# Fitting a minibinder to the molybdopterin synthase sulfur carrier subunit

The molybdopterin synthase sulfur carrier subunit from Halobacteria presents a patch of β-strands bearing a phenylalanine, an arginine and several threonines, bordered by a short helix and the C-terminal tail. An 83-residue minibinder covers this surface, mainly with its fourth and fifth helices. All structures and outcomes here are computed, and none is measured.

Target: MYVRCHFFGPLREVVGEKTIEREADPGVTVDSLLTTIADDHPGLEELLFENEELRESMTITRNGKHVIYQDGPDTELEADDDIRVTPSIQGG

Starting binder: HHFRSARDIVDYLIRNGYLTEEQSRSGSEAFQALFNLLDVAERGDVKRFPAAVDAAEDELKKDGLTVLANKAIMASFQMFARQ

Predicted structure:
């Protein structure tokens, strides 16, 4: 099956493309998909992950719905899903 | 930051120097795309949000406003995703 991943903000600058399409097996999760993509894009892993876990500062939606309201990084994906990833704005 | 409205995002962008007061009133295609993105995000319009993000990114970056585009898109996602 195929899924699409879209990166924004500083992530887009590192990836260099608007959309990355990936063939994936059933049962693929947000975490495993992003890990696989980060392996192919220098600099992306350190932006997305801290201590091998997805940073809590990332806003990640699956088909427009934030994964935090689902299973978070363990959210399972389906064919033709659109995953959108951007850093959250932090500050005081 | 908790962005609860398009105005909150505009205020954030101005406060941090990413957008000027004059730009916030601009009628250009790039700033119209920016304000449409903020409006779509505020409404929680799942159907229109992806295209609004793409349009704002394309128009603002074409005018050399990459930092503004990135910050506006990040803020819009943060507001949109909370709905």

Each step mutates the working design, meaning the best binder so far, and is judged against it.

## Step 1: M74I

M74, in helix 5, rests against target P87 and I89. Probably, M74I leaves the binder holding the target far less tightly. No reliable pose emerges; isoleucine's branch near the backbone may fit poorly where flexible methionine lies.

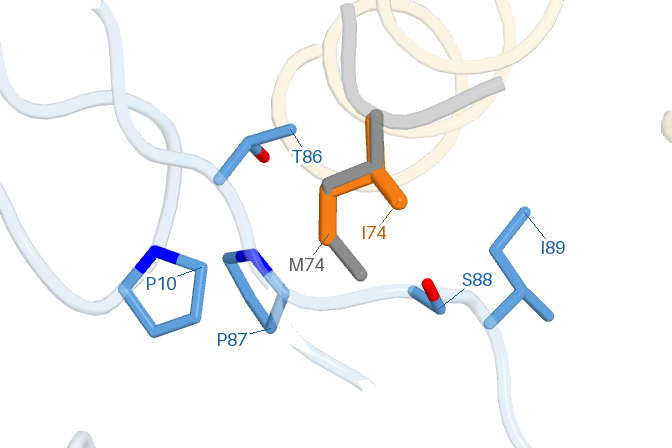
M74I, with the old side chain gray, the new one orange and target residues, including P87 and I89, blue. Dashes in these pictures mark polar contacts in a single prediction; the text counts only contacts that most of the models share.

## Step 2: E57V

E57, in helix 4, forms a salt bridge with target R12. The thing to know about E57V is that it greatly weakens the predicted interaction. The variant cannot be placed with confidence, plausibly because valine offers the arginine no countercharge.

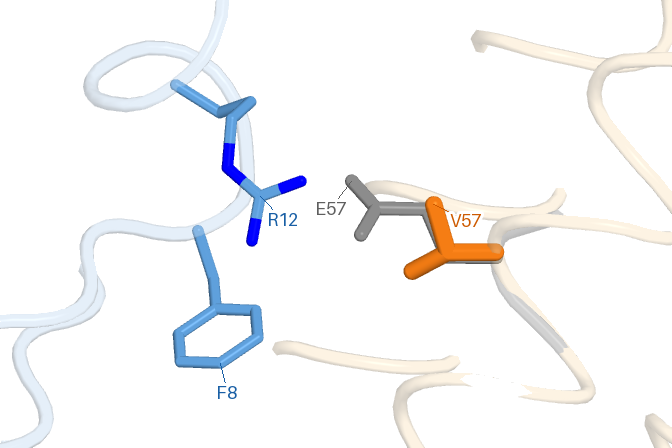
E57V, laid onto the earlier design's pose, near target F8 and R12.

## Step 3: P50D

P50, in helix 4, touches target R84. P50D: a far better binder by prediction, and the new working design. Aspartate makes a salt bridge with R84, the likely source of the gain. Other contacts shift too: binder D54 pairs with target R12, while binder D58 releases target K18.

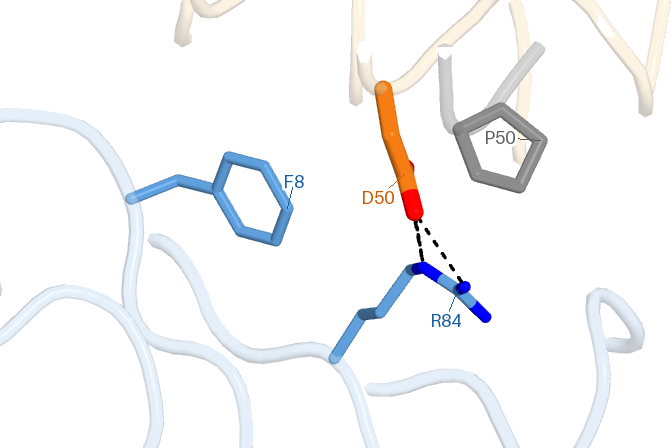
P50D beside target F8 and R84.

## Step 4: F77L

F77, in helix 5, lies across target T59, R84 and T86. The F77L variant is expected to lose much affinity. With no dependable pose, there are no contacts to explain why.

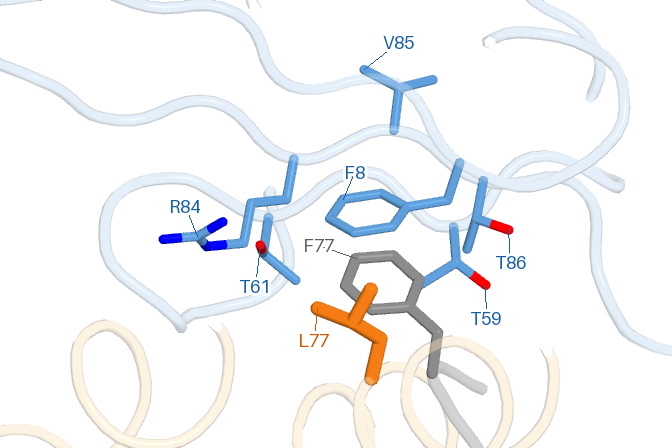
F77L over target T59, R84 and T86.

## Step 5: D54E/F77V

D54, in helix 4, pairs with target R12, while F77 covers target T59, R84 and T86. Probably, D54E/F77V leaves the binder attached far less tightly. The pose is uncertain, and the effects of the longer acid and the smaller hydrophobic group cannot be separated.

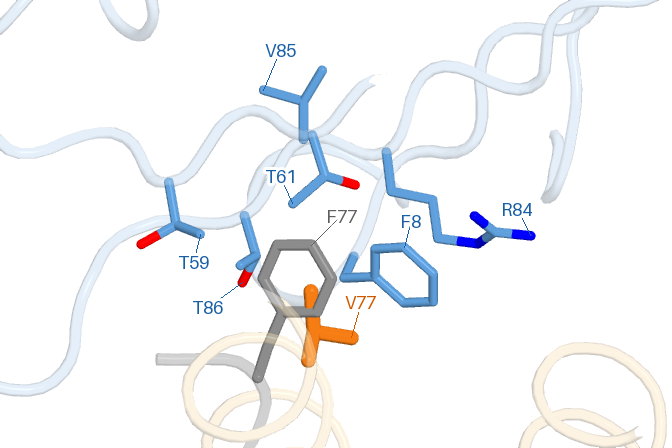
F77V near target T59, R84 and T86.

## Step 6: M74I

With D50 in place, M74 touches target P10 as well as P87 and I89. The thing to know about M74I here is that it sharply weakens the computed interaction. Again no convincing pose forms, suggesting that the added salt bridge cannot make up for losing methionine.

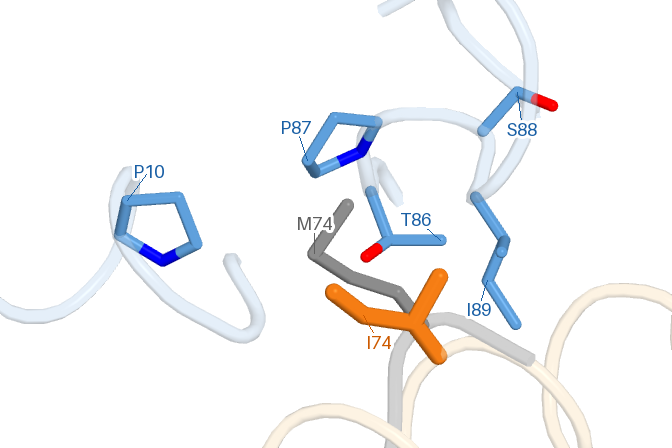
M74I among target P10, P87 and I89.

## Step 7: D54L

Leucine replaces the similarly sized aspartate that pairs with target R12. D54L: a worse binder, as modelled. L54 only grazes target R12 and K18, and binder N70 leaves target P10. This basic patch seems to call for a negative charge.

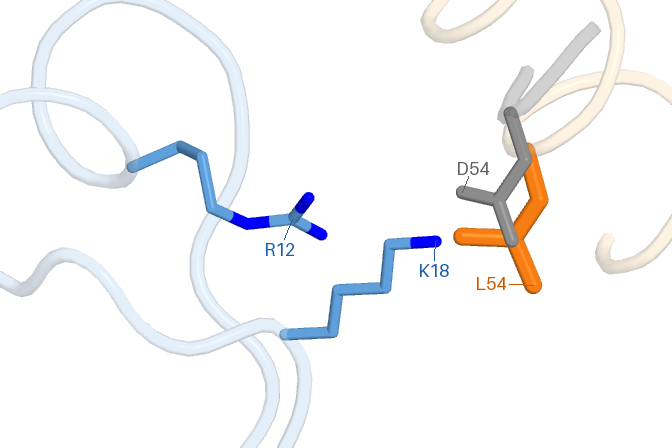
D54L beside target R12 and K18.

## Step 8: D50E

This mutation lengthens the acid facing target R84 by one methylene. The D50E variant is predicted to lose affinity. E50 keeps the salt bridge and also reaches target F8, so the contacts do not explain the loss; a longer chain may cost more to hold still.

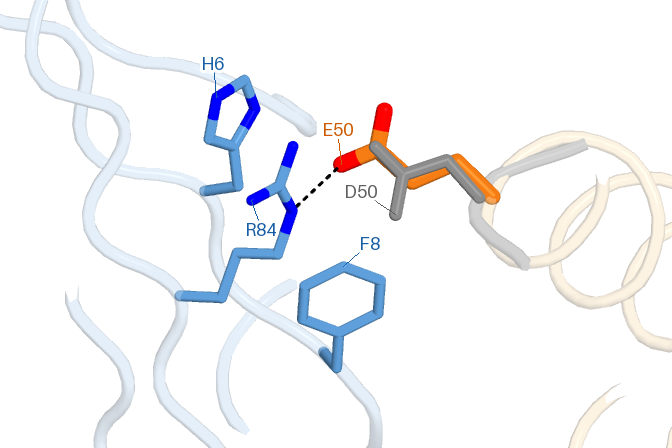
D50E near target H6, F8 and R84.

## Step 9: V46I

V46, in helix 4, has no lasting contact with the target. Probably, V46I leaves the binder holding on more tightly, and this predicted gain is carried forward. I46 merely brushes target N63 and G64, but binder F77 gains target V85 and binder A81 regains target H66. The extra carbon may adjust how the helices sit.

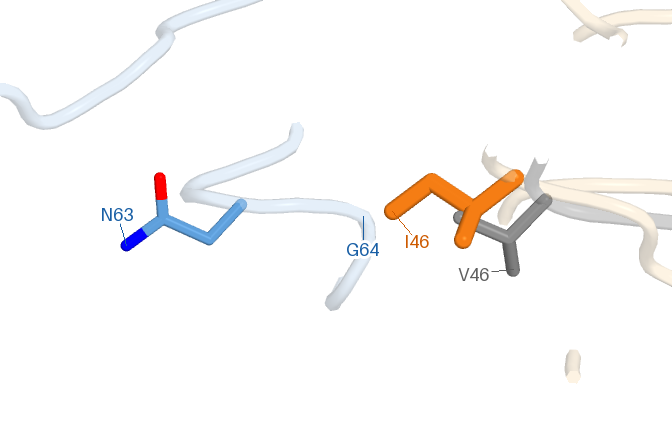
V46I beside target N63 and G64.

## Step 10: Y12K/E57D

Binder Y12, in helix 1, leans on target I89, and E57 pairs with target R12. The thing to know about Y12K/E57D is that it severely weakens the modelled interaction. D57 keeps the salt bridge, whereas K12 only skims target Q90, G91 and G92. Losing the ring against I89 is a plausible cause, though neither mutation is tested alone.

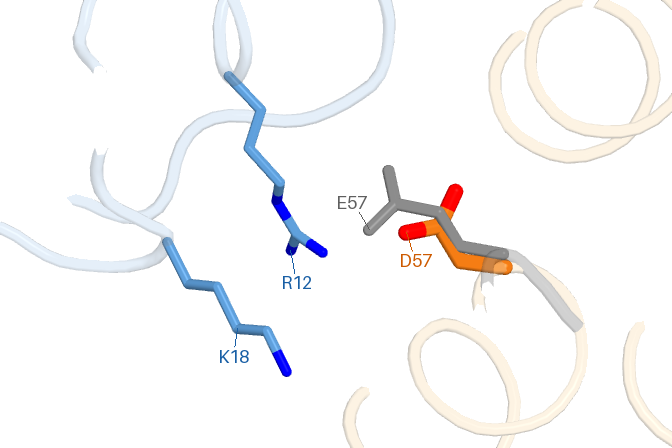
E57D near target R12 and K18.

## Step 11: D50W

A large aromatic group replaces the aspartate paired with target R84. D50W: a worse binder in the prediction. Tryptophan lies against target F8 and R84, but this packing apparently does not repay the lost salt bridge.

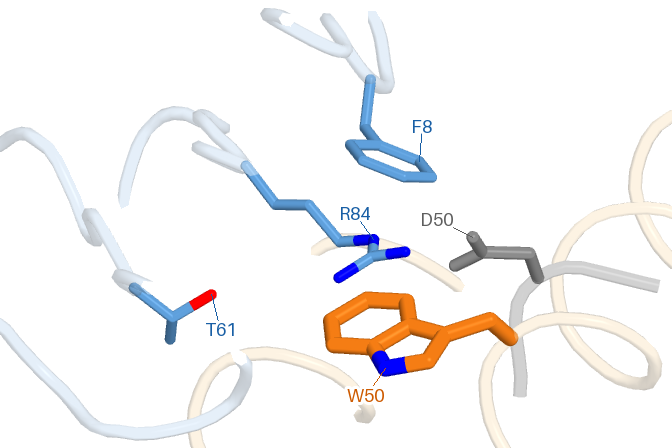
D50W among target F8, T61 and R84.

## Step 12: M74I

In the working design, now carrying I46, M74 meets target P87 and I89. The M74I variant is computed to lose a great deal of affinity. I74 touches target S88 and I89 but misses P87, and binder N70 leaves target G9. Methionine's unbranched reach seems to matter.

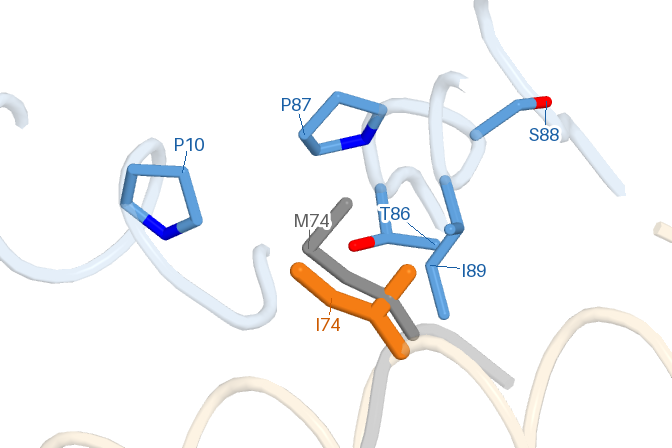
M74I alongside target P87, S88 and I89.

## Step 13: F77Y

Tyrosine adds a hydroxyl to the ring covering target T59, T61, R84, V85 and T86. Probably, F77Y leaves the binder less tightly bound in the modelled complex. Y77 keeps those contacts and adds hydrogen bonds to the T61 side chain and the backbone of T61 and R84. These may not offset the cost of stripping water from the hydroxyl.

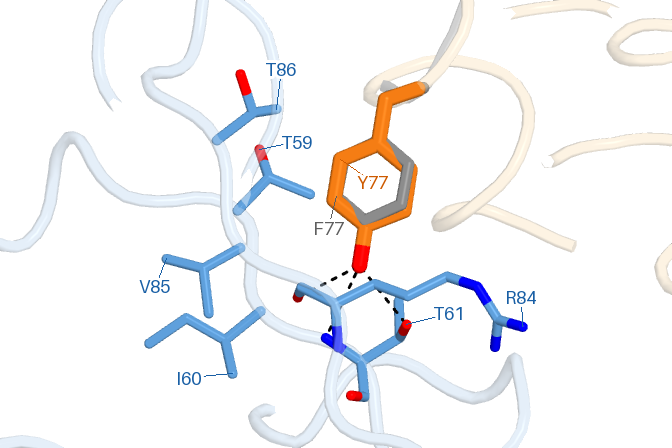
F77Y over target T59, T61 and R84.

## Step 14: E29P/F77L

E29, in helix 3, makes no persistent target contact, while F77 spans target T59, T61 and R84 to T86. The thing to know about E29P/F77L is that it strengthens the predicted interaction, so both mutations enter the working design.

P29 stays off the interface. L77 exchanges target T61 for F8, binder F49 settles against target F8 and R84, and binder F80 reaches target G64. The smaller leucine may let its neighbors approach. Yet F77L fares badly in step 4, without P29 or I46, so its effect appears to depend on context, and neither mutation can take sole credit.

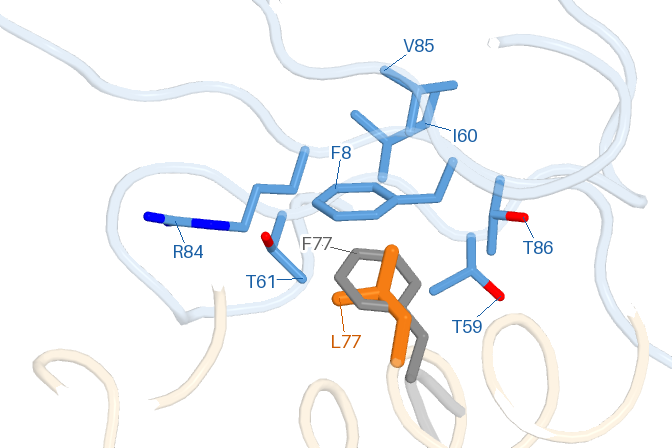
F77L among target F8, T59 and R84 to T86.

## Step 15: E57F

An aromatic ring replaces the glutamate paired with target R12. E57F: a worse binder, as computed. F57 finds no stable partner, and the salt bridge from binder K61 to target E13 also disappears. As with valine, the missing charge is the likely cause.

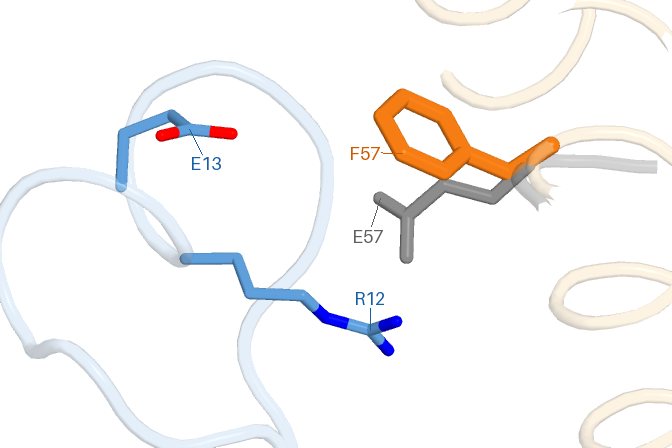
E57F near target R12 and E13.

## Step 16: D54F/L77I

D54 now bridges target R12 and K18, and L77 contacts target F8, T59 and R84 to T86. The D54F/L77I variant is expected to suffer a large loss of affinity. F54 rests on K18 with no charge pairing, I77 retains only F8 and T86, and binder D50 comes near the like-charged target D82. Either mutation could be responsible.

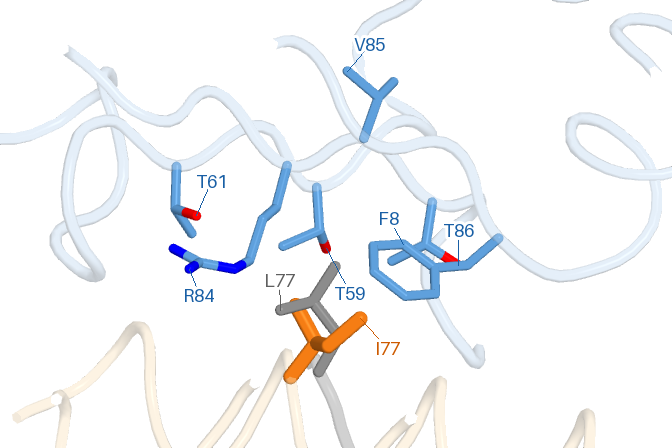
L77I near target F8, R84 and T86.

## Step 17: R15E

This mutation reverses a charge in helix 1, where R15 has no regular target partner. Probably, R15E leaves predicted binding about as tight as before, and it is not kept. E15 also stays clear of the target, which may explain the indifference.

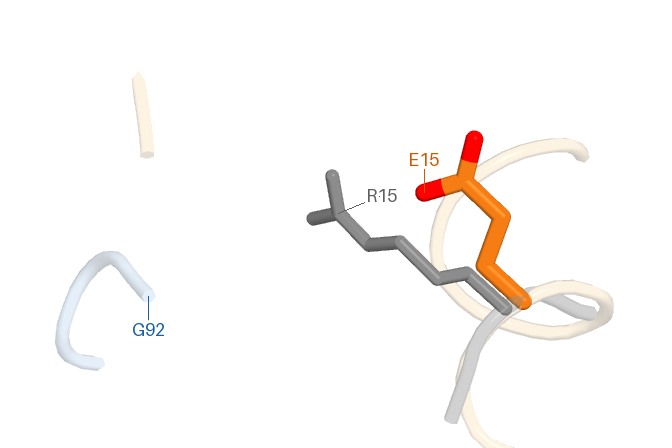
R15E with target G92.

## Step 18: I73F

I73, in helix 5, sits against target F8. The thing to know about I73F is that it greatly weakens the predicted interaction. The new ring scarcely meets F8, binder I46 loses target N63, and binder L77 loses target T59. The extra bulk likely disturbs a close fit.

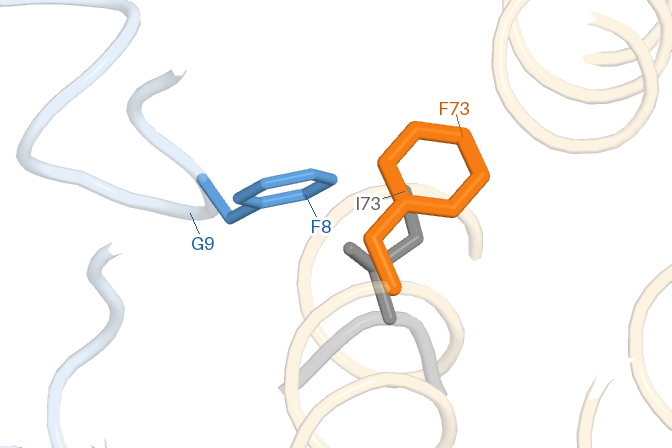
I73F beside target F8 and G9.

## Step 19: R15S

Small, neutral serine replaces R15, which lies outside the interface. R15S: essentially no change in predicted binding, so the working design stands. S15 likewise finds no partner, consistent with a tolerant position.

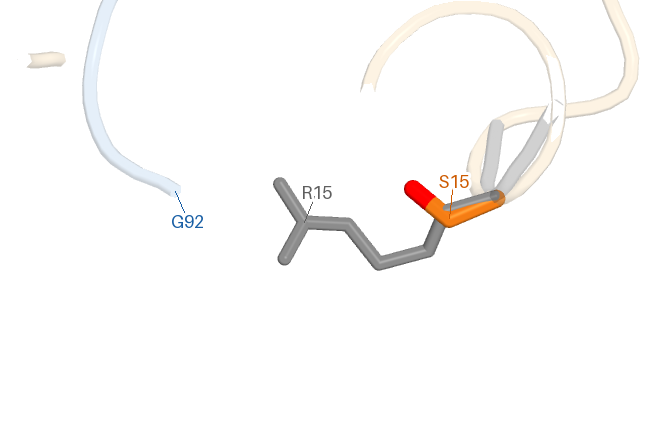
R15S with target G92.

## The design carrying E29P/V46I/P50D/F77L

The best design is that of step 14, which is predicted to bind far better than the start and has a confidently modelled interface.

Final binder: HHFRSARDIVDYLIRNGYLTEEQSRSGSPAFQALFNLLDVAERGDIKRFDAAVDAAEDELKKDGLTVLANKAIMASLQMFARQ

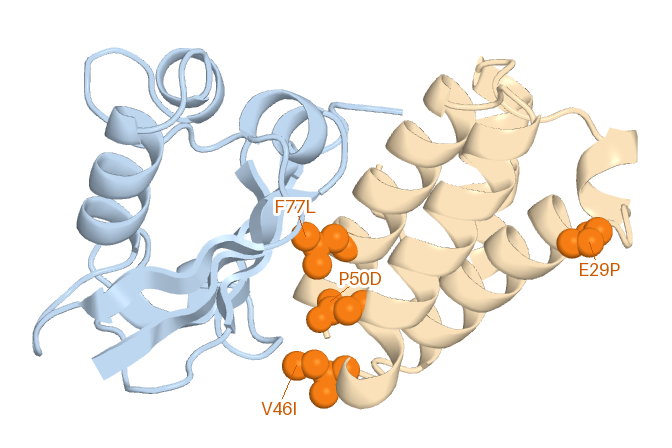
The whole final complex, with the target pale blue, the binder pale orange and side chains that differ from the start as orange spheres.

## What this target wants

Along binder helix 4, the predictions favor acids facing the target's basic residues: D50 for R84, D54 for R12 and K18, and E57 for R12. Hydrophobic replacements do worse at each position. Length also counts, since aspartate outperforms glutamate at 50.

Along helix 5, they favor nonpolar side chains of particular shapes: I73 on target F8, M74 against target P10, P87 and I89, and a hydrophobic residue at 77 over the strands. Leucine serves there in the company of P29 and I46, and phenylalanine is preferred without them. Binder F3 and Y12 also touch target I89, while binder Q78 hydrogen-bonds to its backbone. At the edge, isoleucine is favored over valine at binder position 46, and position 15 tolerates changes of charge.

The predictions argue against isoleucine at 74, a bulky ring at 73 and tyrosine at 77. They also warn against judging a mutation by added contacts, which can accompany weaker predicted binding.